Researcher: This site on a bacterial PemK/MazF family toxin, from a type II toxin-antitoxin system, mixes exposed hydrophobic side chains with charged and polar groups. A binder has to cover the greasy parts without stranding polar atoms away from water.

The target sequence is MRHPPRIESGQVWFVDFDPVRGREQGKDRPALVVSSRFHLDLTMRRLICVLPLTSVERVGWIHRVHAGSGGGWVITEQIRTVSAERFRRYAPEIQLSAAELNDVRHVVAQMLII

The starting design, a helical minibinder of 77 residues, is SEFDEAMDVLKRAVAKYRDSYKAQKYLMSVFIQVAQQYKDDPDSRREGLEFARKVLERLLEKHPDNEDFLRILAMLN

What happens with tryptophan in place of the binder's Lys22, which rests against target Phe38?

Modeller: All structures and outcomes here come from computation, not measurement. With this mutation, predicted affinity falls sharply. No reliable bound arrangement emerges, so I can only infer that a rigid indole fits poorly where flexible lysine lies.

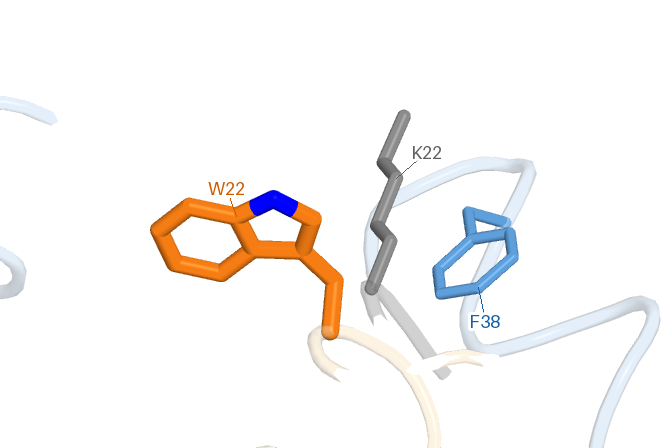
Tryptophan in place of Lys22 near Phe38, with the old side chain gray, the new one orange and target residues blue. Dashes in these pictures mark polar contacts in a single prediction; the description keeps to bonds found in a majority of the models.

Researcher: Binder Gln37 touches target Arg80 and Thr81 and hydrogen-bonds to the latter's backbone. What about serine in place of Gln37?

Modeller: Predicted binding is greatly reduced, and the binder's placement becomes uncertain. Serine is probably too short to reach that backbone.

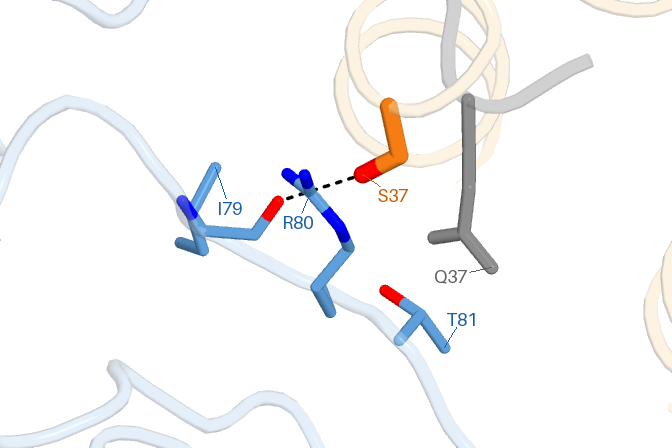
Serine in place of Gln37, with target Ile79, Arg80 and Thr81.

Researcher: And glutamine in place of Ala6, which meets target Leu47 from the binder's first helix?

Modeller: Predicted affinity rises sharply, making this the best design so far. Glutamine keeps that contact and hydrogen-bonds to target Ser83, while binder Glu2 gains a bond to the same serine. The longer side chain seems to serve both a greasy and a polar neighbour.

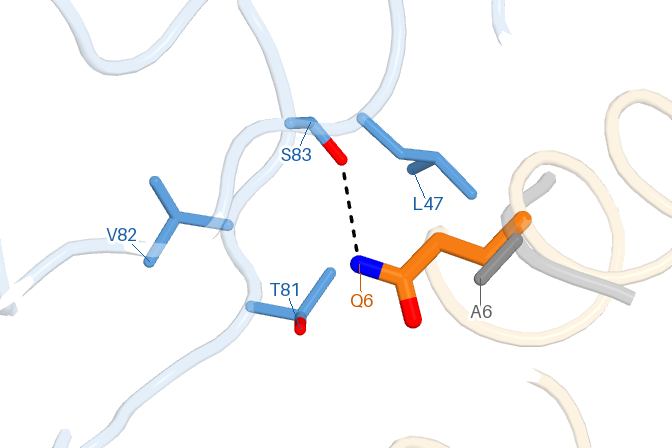
Glutamine in place of Ala6, with target Leu47, Thr81, Val82 and Ser83.

Researcher: Keeping Gln6, what about threonine in place of Ala13, which only grazes target Leu42?

Modeller: That is expected to be a much weaker binder. Threonine settles against the leucine, but binder Val9 loses target Thr43, and binder Gln6 trades its bond to target Ser83 for the backbone of target Thr81. The branched side chain may shift the helix.

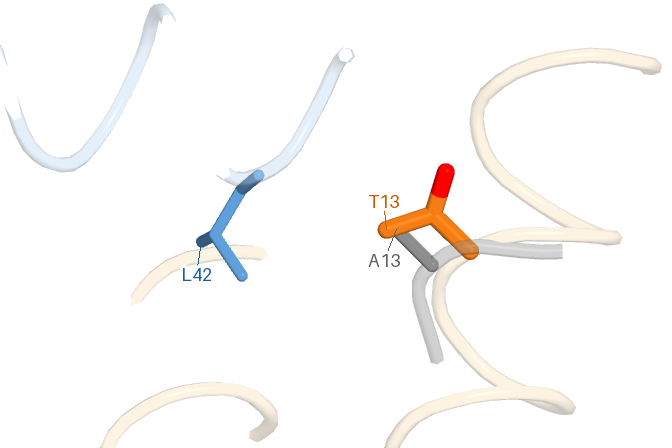
Threonine in place of Ala13, beside target Leu42.

Researcher: Binder Val9 nestles among target Thr43, Arg46 and Leu47. How does alanine in place of Val9 fare?

Modeller: Predicted affinity decreases. Of those partners, alanine reaches only the leucine, suggesting that valine's extra carbons fill useful space.

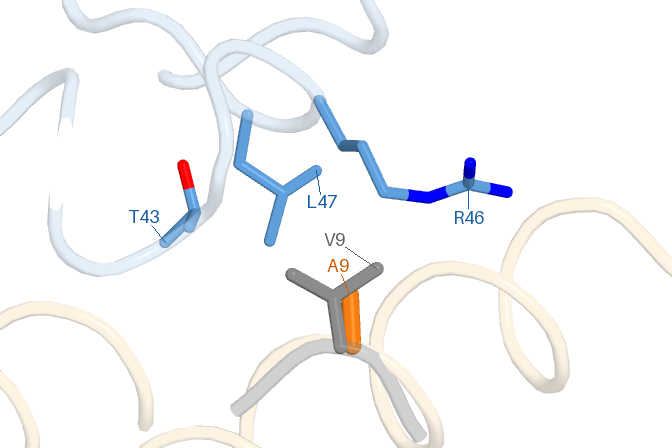
Alanine in place of Val9, with target Thr43, Arg46 and Leu47.

Researcher: What about proline in place of Asp40, a binder loop residue without lasting target contact?

Modeller: The mutation is predicted to be harmful. Proline makes no lasting contact either, so the interface does not explain the result.

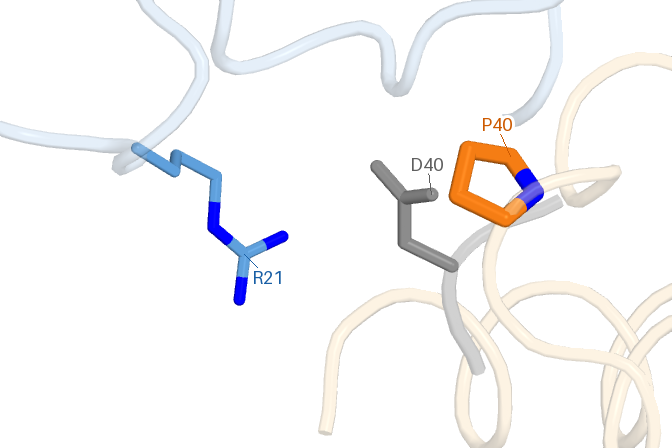
Proline in place of Asp40, with target Arg21.

Researcher: And valine in place of Leu27, on the binder's second helix, where it touches target Leu42?

Modeller: Predicted binding is improved, and this becomes the best design so far. Valine has no consistent target contact, and binder Tyr26 and Gln37 lose their packing against target Phe38 and Thr81, respectively. These losses leave the gain unexplained.

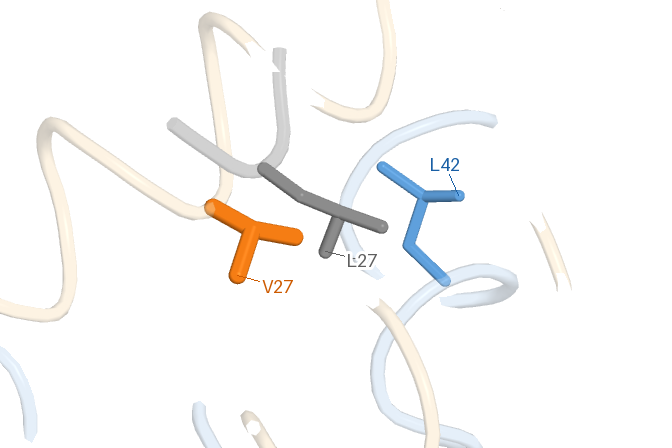
Valine in place of Leu27, with target Leu42.

Researcher: The binder now carries Gln6 and Val27. Its Glu2 touches target Arg21, hydrogen-bonds to target Ser83 and forms a salt bridge with target Arg86. What does aspartate in place of Glu2 do?

Modeller: Predicted affinity falls steeply. Aspartate pairs with both arginines, but neither it nor binder Gln6 bonds to the serine. Charge alone appears insufficient without glutamate's reach.

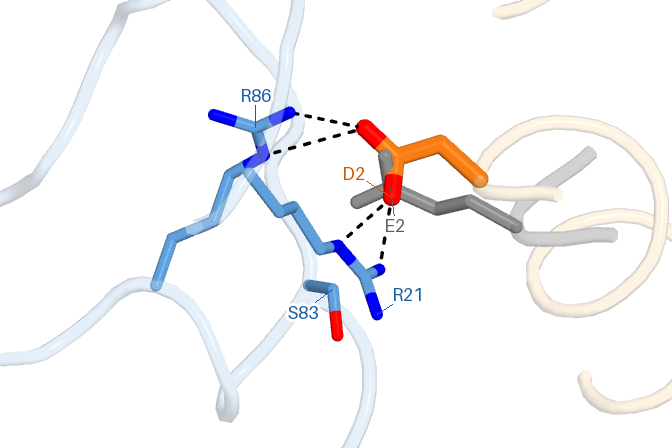
Aspartate in place of Glu2, with target Arg21, Ser83 and Arg86.

Researcher: How about phenylalanine in place of the binder's Val34, which sits against target Thr81?

Modeller: Predicted binding is much reduced, with no dependable model of the complex. The ring may be too large for this spot.

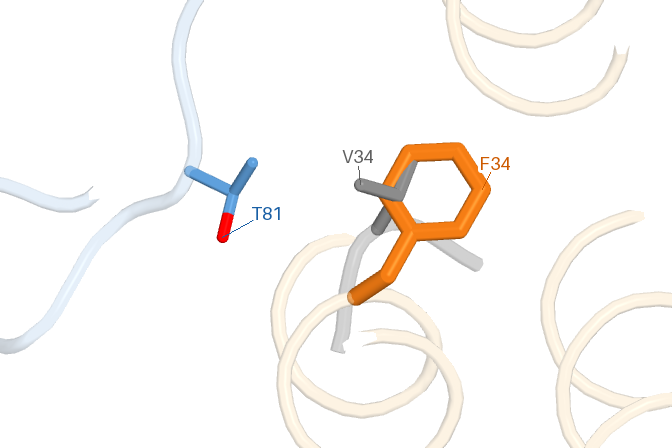
Phenylalanine in place of Val34, beside target Thr81.

Researcher: And threonine in place of the binder's Phe31, which has no regular partner on the target?

Modeller: Predicted binding is essentially unchanged, so Phe31 stays. Threonine also lacks a partner, which may explain the tolerance. Contacts gained elsewhere, including binder Asp68 against target Ile113, bring no evident benefit.

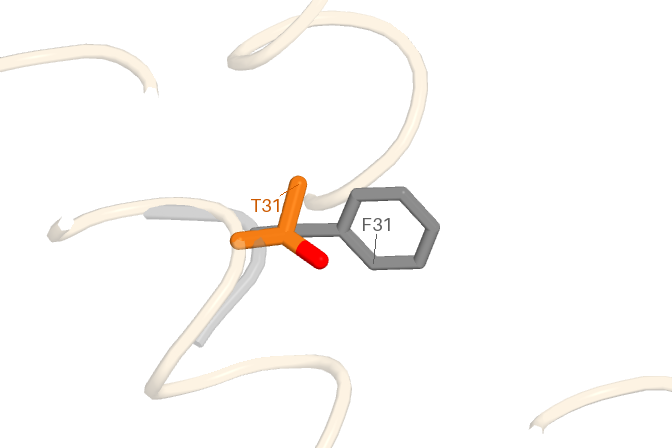
Threonine in place of Phe31, with no target residue close enough to draw.

Researcher: What about proline in place of Ala13, the binder residue that skims target Leu42?

Modeller: It is predicted to be harmless, though no improvement, and alanine is retained. Proline leans on the leucine, and binder Gln37 regains packing with target Thr81. Proline often disrupts helices, but here, unlike threonine, it leaves the neighbouring contacts intact.

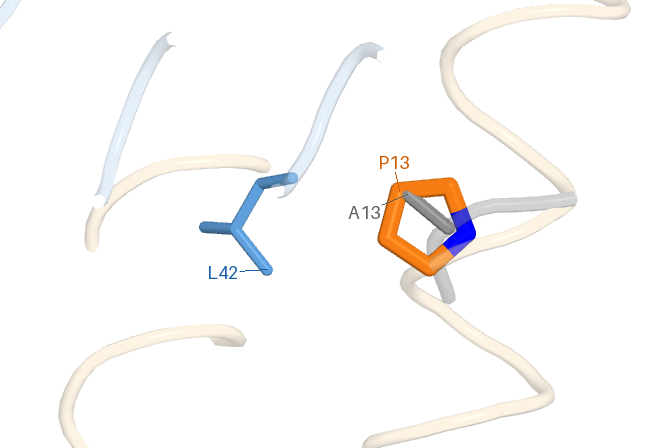
Proline in place of Ala13, beside target Leu42.

Researcher: Binder Gln37 still touches target Arg80 and bonds to the backbone of target Thr81. What happens with tyrosine in place of Gln37?

Modeller: There is a large decrease in predicted affinity, and no trustworthy pose. Since small serine and bulky tyrosine both do badly, glutamine's length and amide probably matter together.

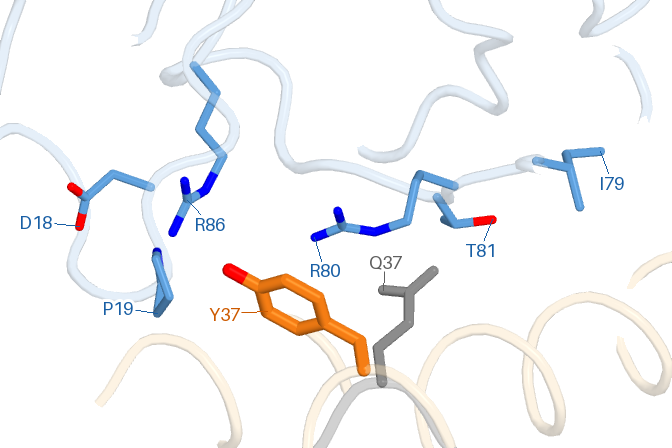
Tyrosine in place of Gln37, laid onto the earlier design's pose, with target residues including Ile79, Arg80 and Thr81.

Researcher: On the binder's fourth helix, Ile72 now contacts target Ile113. What about phenylalanine in place of Ile72?

Modeller: This variant is expected to be a far weaker binder. The ring lies against target Ile114 instead, and binder Ala23 loses target Leu42. A different hydrophobic shape may alter how the binder sits.

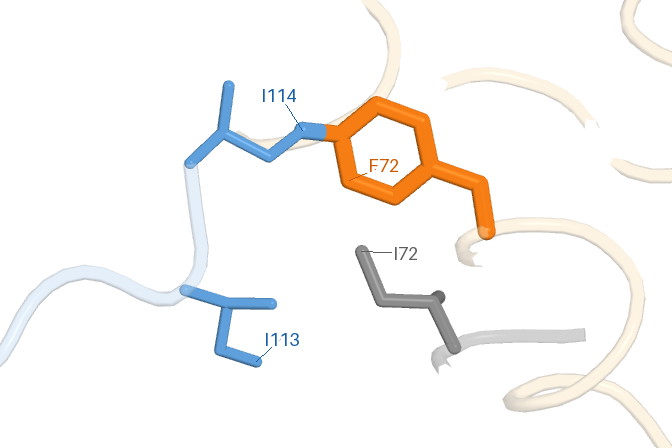
Phenylalanine in place of Ile72, with target Ile113 and Ile114.

Researcher: And threonine in place of Val34, at the binder's contact with target Thr81?

Modeller: Predicted affinity falls a long way, and the bound geometry is unresolved. Threonine has nearly valine's shape but swaps a methyl for a hydroxyl, which is costly to bury. Together with the phenylalanine trial here, this suggests a need for something both compact and nonpolar.

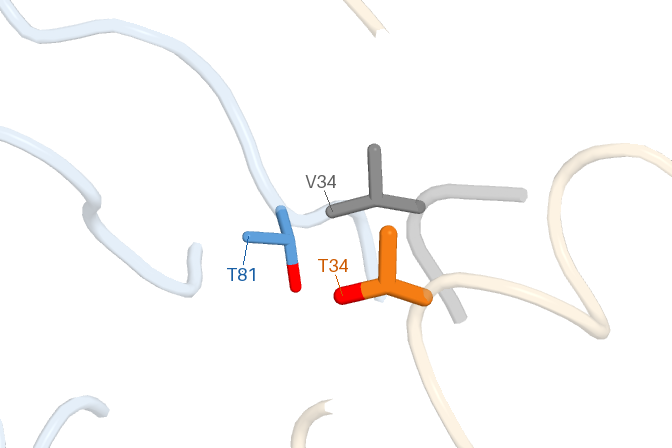
Threonine in place of Val34, beside target Thr81.

Researcher: Binder Gln33 now only brushes target Ile79, Arg80, Thr81 and Leu112. How does histidine in place of Gln33 fare?

Modeller: It is predicted to be very harmful. Yet histidine lies against target Ile79 and Thr81, hydrogen-bonding to both the backbone and side chain of the threonine. These added contacts do not account for the loss.

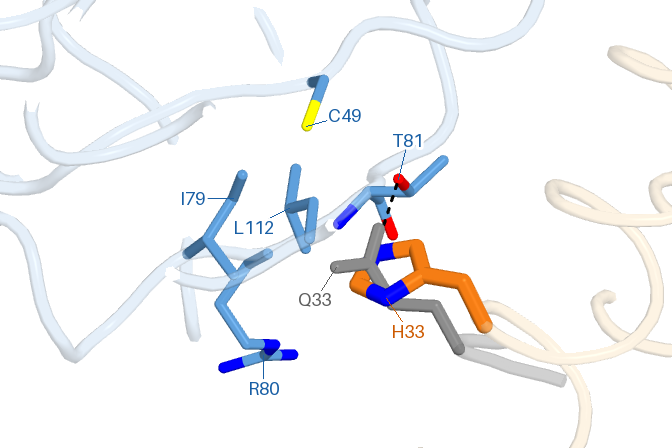
Histidine in place of Gln33, with target Cys49, Ile79, Arg80, Thr81 and Leu112.

Researcher: What about leucine in place of Ile72, where the binder meets target Ile113?

Modeller: Predicted binding is reduced. Leucine holds no stable target contact, and packing along the binder's second helix rearranges. As with phenylalanine, hydrophobicity seems not to substitute for isoleucine's shape.

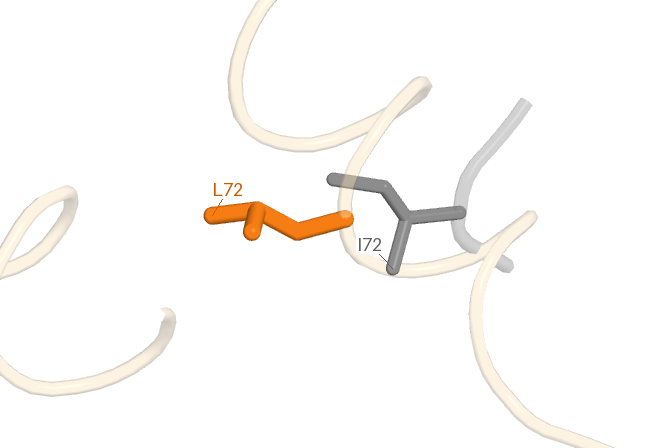
Leucine in place of Ile72, with the old binder laid onto the new pose and no target residue close enough to draw.

Researcher: And leucine in place of the binder's Ala13, at the edge of target Leu42?

Modeller: Predicted affinity decreases greatly. Leucine reaches target Thr43, while binder Val9 loses both that residue and target Arg46. Threonine also disturbs Val9 and proline does not, so crowding this neighbour is a plausible cause.

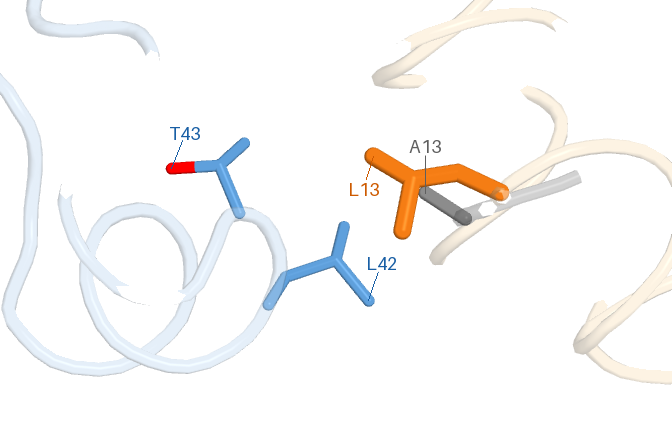
Leucine in place of Ala13, with target Leu42 and Thr43.

Researcher: Binder Gln6 touches target Leu47 and bonds to target Ser83. What follows from alanine in place of Gln6?

Modeller: A much weaker binder is expected, with no convincing placement on the target. Alanine's side chain cannot hydrogen-bond, which supports the inference that glutamine's amide is behind its earlier gain.

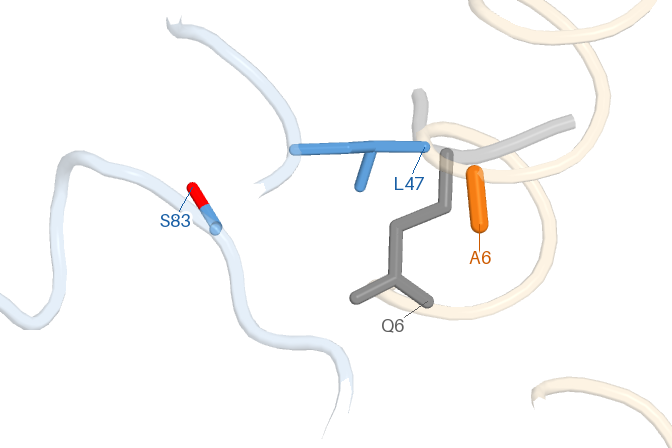
Alanine in place of Gln6, with target Leu47 and Ser83.

Researcher: What about leucine in place of Glu2, the binder's link to target Arg21, Ser83 and Arg86?

Modeller: Predicted binding is severely reduced, and the models settle on no clear complex. Leucine can form neither the salt bridge nor the side-chain hydrogen bond. Taken with aspartate, it suggests that both charge and length count.

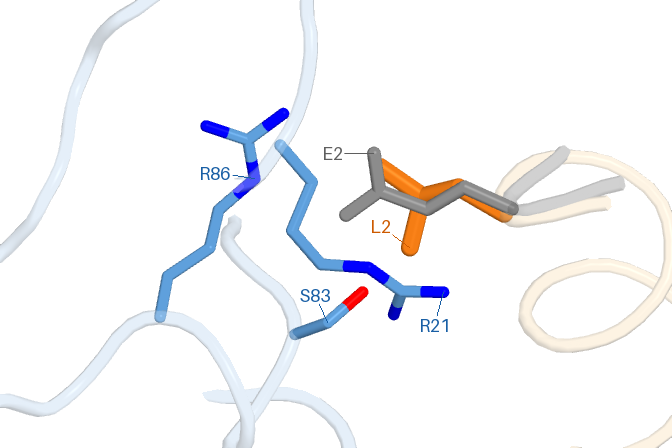
Leucine in place of Glu2, laid onto the earlier design's pose, with target Arg21, Ser83 and Arg86.

Researcher: Which design comes out best overall?

Modeller: The one with glutamine in place of Ala6 and valine in place of Leu27. Its predicted binding is greatly improved over the start, and its interface is modelled with confidence.

Its sequence is SEFDEQMDVLKRAVAKYRDSYKAQKYVMSVFIQVAQQYKDDPDSRREGLEFARKVLERLLEKHPDNEDFLRILAMLN

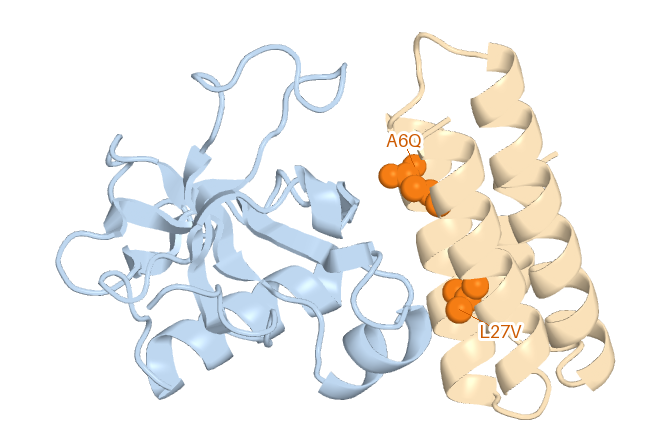
The whole final complex, with the target pale blue, the binder pale orange and the changed side chains, Gln6 and Val27, as orange spheres.

Researcher: What does this target want from a binder?

Modeller: The predictions favor polar side chains with the right reach: binder Glu2 for target Arg86 and Ser83, binder Gln6 for that same serine, and binder Gln37 for the backbone of target Thr81.

They also favor closely fitted hydrophobic groups: binder Val9 among target Thr43, Arg46 and Leu47, binder Val34 against target Thr81, and binder Ile72 against target Ile113. Lysine is preferred to tryptophan at binder position 22, and valine to leucine at 27, though the contacts do not explain the latter.

They argue against shortening the polar anchors or making them greasy, putting aromatic rings at the tested contact positions, adding a hydroxyl at binder position 34, or crowding Val9 from position 13. Extra contacts alone are no assurance of higher predicted affinity.